# Mutating a minibinder against a MarR family regulator

The target is a MarR family winged helix-turn-helix transcriptional regulator from Oscillospiraceae.

Target sequence: MTVRQQMKELCSCLCRQDELYATLARRHGMSFHTALTLYALDQDGGCTQKQIAENWLIPKQTVNTVVKDLERRGYVSLRAGRDQKEKLVDLTPAGRAFAAPCLQEIYELEDRAVDAMGQERFREMVEANTAFTRAFAREVHGA

Starting binder sequence: MEEILRRVKEYFAKHPEAREVFLRAAPGEGDYRELFRLAKRMMPPEMFLLATKAAAEAWEELRQ

A model of the two together, with the target as the first chain:
Amino acid sequence: MTVRQQMKELCSCLCRQDELYATLARRHGMSFHTALTLYALDQDGGCTQKQIAENWLIPKQTVNTVVKDLERRGYVSLRAGRDQKEKLVDLTPAGRAFAAPCLQEIYELEDRAVDAMGQERFREMVEANTAFTRAFAREVHGA
Amino acid sequence: MEEILRRVKEYFAKHPEAREVFLRAAPGEGDYRELFRLAKRMMPPEMFLLATKAAAEAWEELRQ
């Protein structure tokens, strides 16, 4: 199997994984980007809208729209960060409760998929993916 | 929402252990993801969903 074919298979897997997360979001009545924003806040805790957008590759305007809606609904709060220019976004107790059915199903299904794969094989996959991402990033930025 | 809140409060009155775990998870205390996992396993599936809805829409009333 050529590198061209292997890269096509990898990209196909990543796209299918995104569709699975989108399916779970829809099951819980959420847009993909709303679910992803909640996932990011649950993983990273207090972070700026810029950090959410950059770390999770969500368009900045989309993050702003989602955060404004969640704030209006009482699901997130904004607090002063170190810099004062950008506020940190945190889930409120209501926000954590709103997100919990979706996020808990995601975590349960992820855990079962990892168990089916086996923890060692999953660790090897994460290490290999990380190594490729670093190598590719060096070529992209060094070009 | 008043009916959902009533049902959840009735359940929590009968199951104080589930109430304690759930009301600590939502504020984000400690390992709150594990607390949500535990609350979900302790409660009937329908009741967990009602409790999350009550907390999302009426947090202050629920925690009283």

All structures and outcomes here are computed predictions, assessed at the binding interface, rather than measurements.

## 1. Ala55 to Asn

The binder carrying Ala55 to Asn is predicted to bind far worse than the template, the best design so far, which here is the starting sequence. Binder Ala55, in helix 4, only grazes target Ala94 and Ala97, and with Asn no reliable complex emerges. A larger polar side chain may fit poorly beside these alanines, whose methyl groups offer no hydrogen bonds. Ala55 stays.

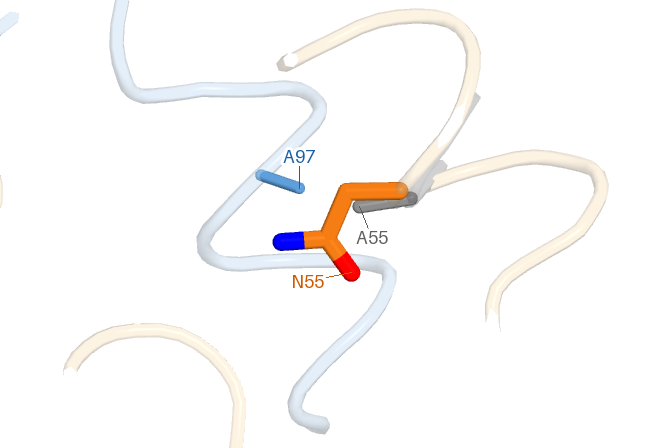
Binder Ala55 to Asn beside target Ala97, with the old side chain gray, the new one orange and the target blue. The close-ups each come from a single predicted structure, whose polar contacts are dashed; the text follows the consensus of the predictions, so the two can differ.

## 2. Phe48 to Trp and Thr52 to Asn

In the mutant with Phe48 to Trp and Thr52 to Asn, predicted recognition of the target is better. Both positions lie in binder helix 4. Phe48 hardly reaches target Ala100, whereas the larger Trp ring rests against both Ala100 and Gln104. Binder Asn52 keeps the contact Thr made with target Pro101 and adds Ala97.

The broader packing plausibly outweighs the loss of a hydrogen bond from binder Tyr32 to the target Asp42 backbone, though neither mutation can be credited alone. Both enter the template.

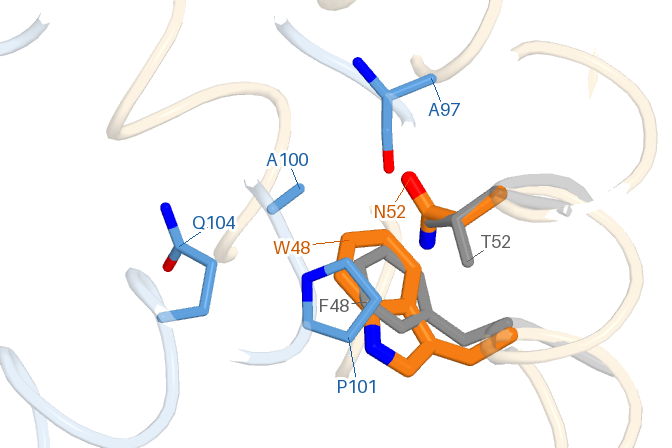
Binder Phe48 to Trp and Thr52 to Asn with target Ala97, Ala100, Pro101 and Gln104.

## 3. Ala25 to Glu

Relative to the template, Ala25 to Glu seems to strongly disfavor complex formation in the prediction. Ala25, in binder helix 2, just brushes target Arg96. Glutamate could in principle pair with arginine, yet the mutant cannot be placed on the target with confidence. The faint original contact does not explain so large a drop. Ala25 is retained.

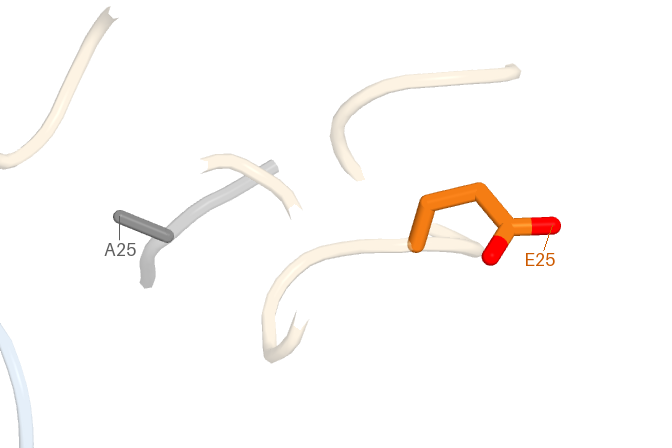
Binder Ala25 to Glu overlaid on the template's pose, with no target residue near enough to draw.

## 4. Ala26 to Asp

The complex between the target and the binder bearing Ala26 to Asp is expected to be much looser than with the template. Binder Ala26, in helix 2, sits against target Pro93 while its backbone hydrogen bonds to target Arg96. The mutant has no dependable binding mode, perhaps because this close approach leaves too little room for a carboxylate and the water around it. Ala26 stays.

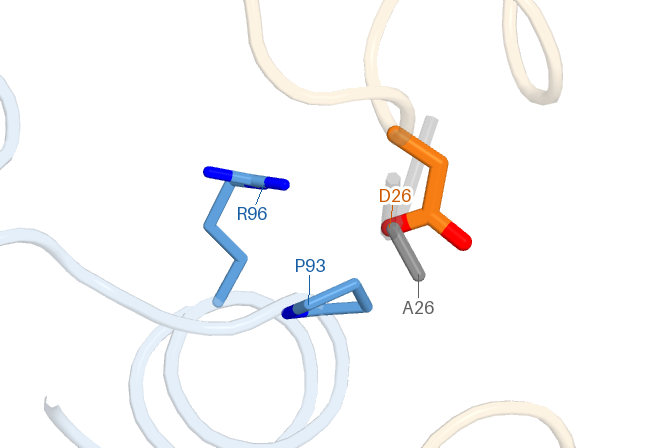
Binder Ala26 to Asp next to target Pro93 and Arg96.

## 5. Ala58 to Ser

In this model, Ala58 to Ser appears to leave the binder better at binding the target. Position 58 lies in a binder loop, and neither residue touches the target consistently. Elsewhere, binder Tyr32 regains its hydrogen bond to the target Asp42 backbone. Serine may subtly alter how the helices sit, but its own contacts do not account for the gain. Ser58 joins the template.

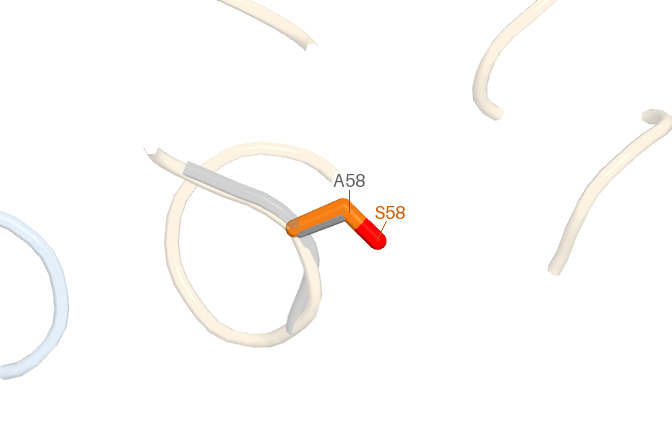
Binder Ala58 to Ser, with no target residue close enough to be drawn.

## 6. Ala26 to Trp

The binder carrying Ala26 to Trp falls far short of the template in predicted binding. Alanine nestles against target Pro93 with its backbone bonded to target Arg96, but tryptophan yields no trustworthy arrangement of the two chains. Since an uncharged ring fares badly here just as aspartate does, crowding is a likelier shared cause than charge. The template is unchanged.

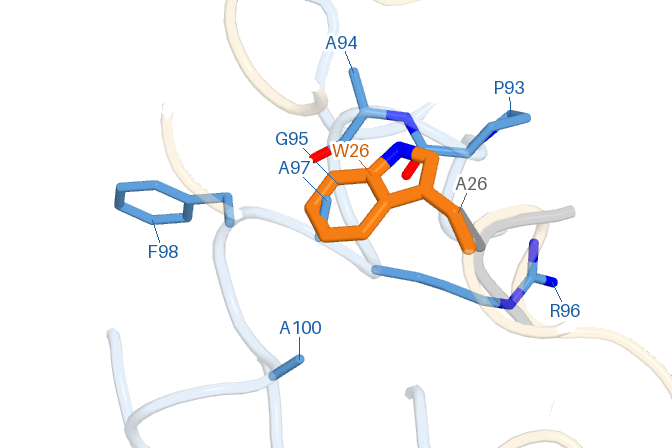
Binder Ala26 to Trp overlaid on the template's pose, with target Pro93 through Phe98 and Ala100.

## 7. Ala26 to Asp with Ser58 present

In the Ala26 to Asp mutant of the current template, computed recognition of the target is again far poorer. Alanine's contacts with target Pro93 and Arg96 give way to an uncertain placement of the whole binder. Whatever Ser58 contributes, it apparently cannot compensate for aspartate in helix 2. Ala26 remains.

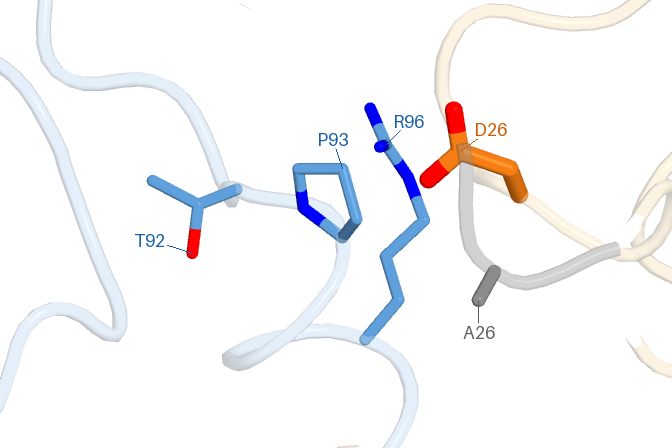
Binder Ala26 to Asp overlaid on the template's pose, near target Thr92, Pro93 and Arg96.

## 8. Arg33 to Trp

Compared with the template, Arg33 to Trp is predicted to disfavor complex formation sharply. Arg33, in binder helix 3, forms a salt bridge with target Asp42 and a hydrogen bond to that residue's backbone. It also lies against target Asp42 and Tyr107, and its own backbone bonds to target Gln104.

The mutant gives no credible complex. A rigid, neutral indole probably cannot replace the charge, reach and hydrogen bond donors of arginine. Arg33 is kept.

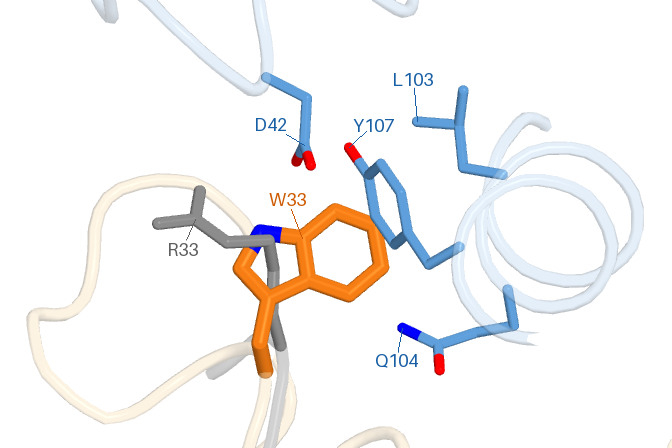
Binder Arg33 to Trp overlaid on the template's pose, with target Asp42, Leu103, Gln104 and Tyr107.

## 9. Phe36 to Ile and Lys40 to Met

With Phe36 to Ile and Lys40 to Met, the modelled complex is likely much looser than the template's. In binder helix 3, Phe36 spans target Arg96, Ala100 and Gln104, and Lys40 forms a salt bridge with target Glu108. The mutant's position on the target is unresolved. Isoleucine lacks the flat ring and methionine lacks the charge, so either loss, or both, could be responsible. Neither mutation is kept.

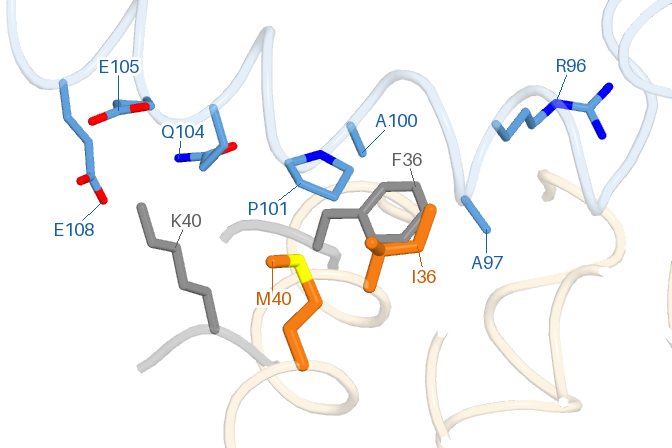
Binder Phe36 to Ile and Lys40 to Met with target residues including Arg96, Ala100, Gln104 and Glu108.

## 10. Trp48 to Leu

In the prediction, Trp48 to Leu appears to leave the binder much worse at binding the target. Binder Trp48 covers target Ala100, Pro101 and Gln104 in the template, while leucine produces no convincing docking. Hydrophobicity alone seems insufficient, and this patch may need the breadth of an aromatic ring. Trp48 stays.

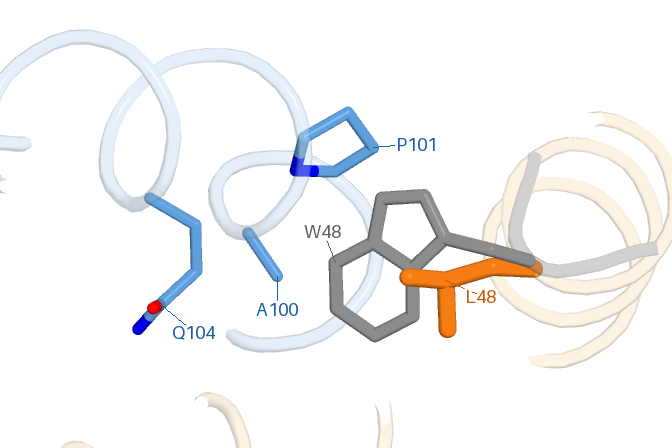
Binder Trp48 to Leu overlaid on the template's pose, facing target Ala100, Pro101 and Gln104.

## 11. Trp59 to Ile

The binder carrying Trp59 to Ile underperforms the template by a wide margin in computed binding. Trp59, in binder helix 5, leans on target Pro93, but isoleucine makes no lasting target contact. Binder Ala26 also loses target Pro93, binder Asn52 loses target Ala97, and binder Tyr32 loses its hydrogen bond to the target Asp42 backbone.

Aromatic rings often stack well on proline, and these scattered losses suggest that this pairing steadies the wider interface. Trp59 is retained.

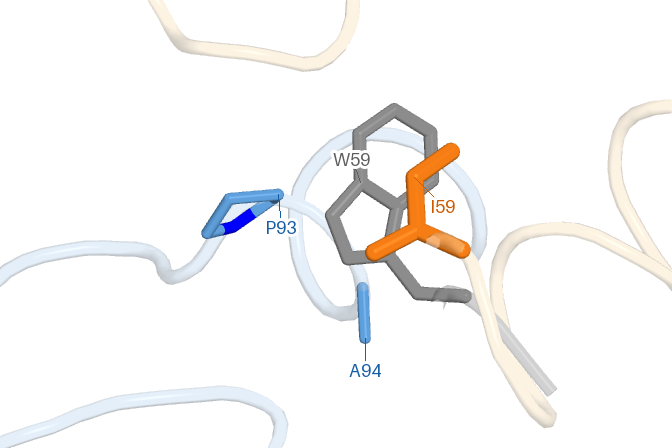
Binder Trp59 to Ile beside target Pro93 and Ala94.

## 12. Pro27 to Leu and Ala56 to Val

In the mutant with Pro27 to Leu and Ala56 to Val, predicted recognition of the target is about the same. Binder residue 27, in helix 2, still bonds to target Arg96 through its backbone. In binder helix 4, Val56 keeps alanine's contacts with target Tyr75 and Phe98 and adds Ala97.

Meanwhile, binder Ala26 and Trp48 lose touch with target Pro93 and Pro101, respectively. Gains and losses may cancel, and neither mutation is carried forward.

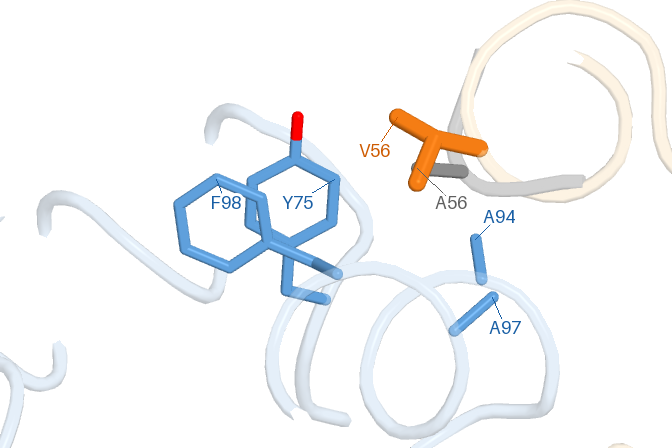
Binder Ala56 to Val with target Tyr75, Ala94, Ala97 and Phe98.

## 13. Trp48 to Phe and Trp59 to Phe

Relative to the template, Trp48 to Phe and Trp59 to Phe together seem to disfavor the modelled complex heavily. Binder Trp48 meets target Ala100, Pro101 and Gln104, and binder Trp59 meets target Pro93. With the smaller rings, no reliable binding geometry is found. Reduced coverage is a plausible cause, but the starting design docks with Phe48, and the two effects cannot be separated here. Both tryptophans stay.

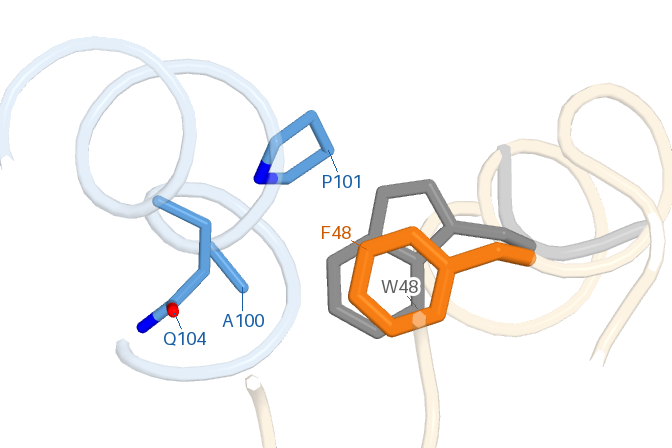
Binder Trp48 to Phe with target Ala100, Pro101 and Gln104.

## 14. Ala56 to Ser

The complex formed with the binder bearing Ala56 to Ser is predicted to be about as tight as the template's. Like valine, serine preserves the contacts with target Tyr75 and Phe98 and picks up Ala97. The site seems to accept small side chains of either polarity, and the extra contact brings no evident benefit. The template keeps Ala56.

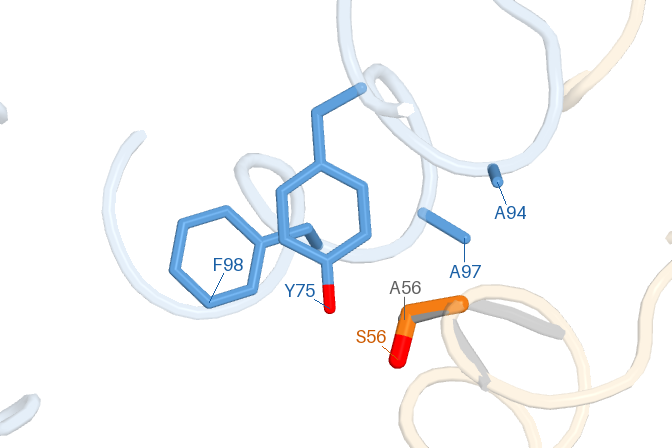
Binder Ala56 to Ser with target Tyr75, Ala94, Ala97 and Phe98.

## 15. Pro27 to Ala

In this model, Pro27 to Ala appears to make the binder better at binding the target. The backbone hydrogen bond to target Arg96 persists, while binder Ala26 no longer rests on target Pro93 and binder Arg33 loses its salt bridge with target Asp42.

These contacts do not explain the improvement. Alanine may relieve proline's constraint on helix 2 without adding the bulk of leucine, although leucine appears only alongside Val56. Ala27 enters the template.

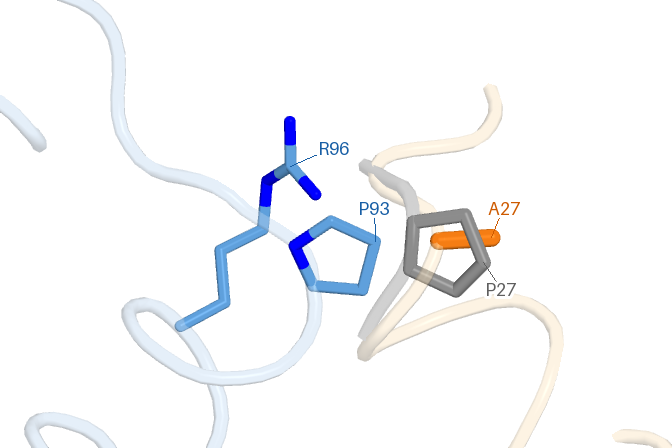
Binder Pro27 to Ala near target Pro93 and Arg96.

## 16. Ala26 to Lys

The binder carrying Ala26 to Lys is expected to bind the target far less well than the template does. Binder Ala26 now contributes just its backbone hydrogen bond to target Arg96, yet lysine leaves the complex without a well-defined arrangement. Acidic, aromatic and basic replacements all fare badly, which points to limited space. Ala26 stays.

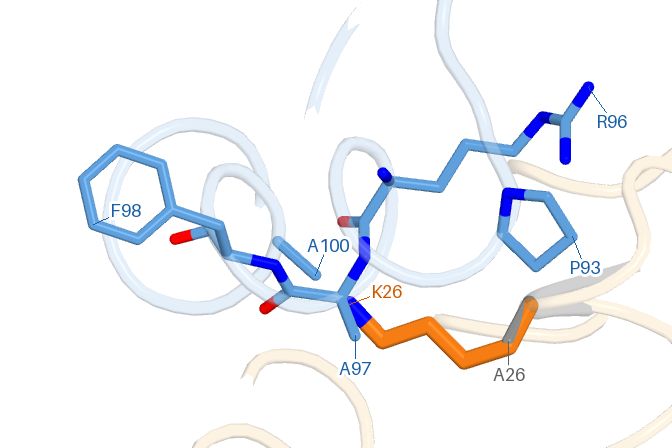
Binder Ala26 to Lys overlaid on the template's pose, with target Pro93, Arg96, Ala97, Phe98 and Ala100.

## The resulting design and what the predictions favor

The best design is mutant 15, which combines Pro27 to Ala, Phe48 to Trp, Thr52 to Asn and Ala58 to Ser. Its interface is modelled with confidence, and its predicted binding is far better than that of the starting binder.

Final binder sequence: MEEILRRVKEYFAKHPEAREVFLRAAAGEGDYRELFRLAKRMMPPEMWLLANKAAAESWEELRQ

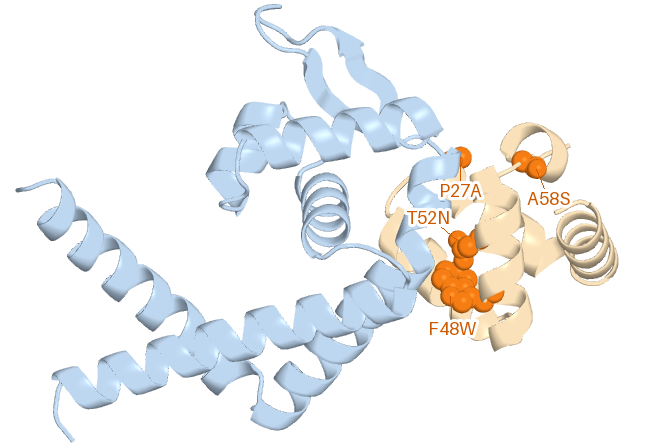
The whole final complex, with the target pale blue, the binder pale orange and side chains that differ from the start as orange spheres.

The predictions favor broad aromatic side chains along the target stretch from Pro93 to Gln104. Binder Phe36 covers target Arg96, Ala100 and Gln104, binder Trp48 covers Ala100, Pro101 and Gln104, and binder Trp59 rests on Pro93. Binder Leu49 and Asn52 complete the packing around target Pro101. Among the polar contacts, the favored design has binder Tyr32 and Arg33 hydrogen bonding to target Asp42, and binder Lys40 pairing with target Glu108, though Phe36 and Lys40 are tested only together and Tyr32 and Leu49 are never varied.

Where the binder backbone meets target Arg96, the predictions favor alanine at positions 26 and 27. Binder position 56 accepts a small residue against target Tyr75 and Phe98, and serine is preferred to alanine at loop position 58. The changes to the binder that they argue against are enlarging Ala26, placing Glu at 25 or Asn at 55, exchanging Arg33 for Trp, and shrinking the interface aromatics.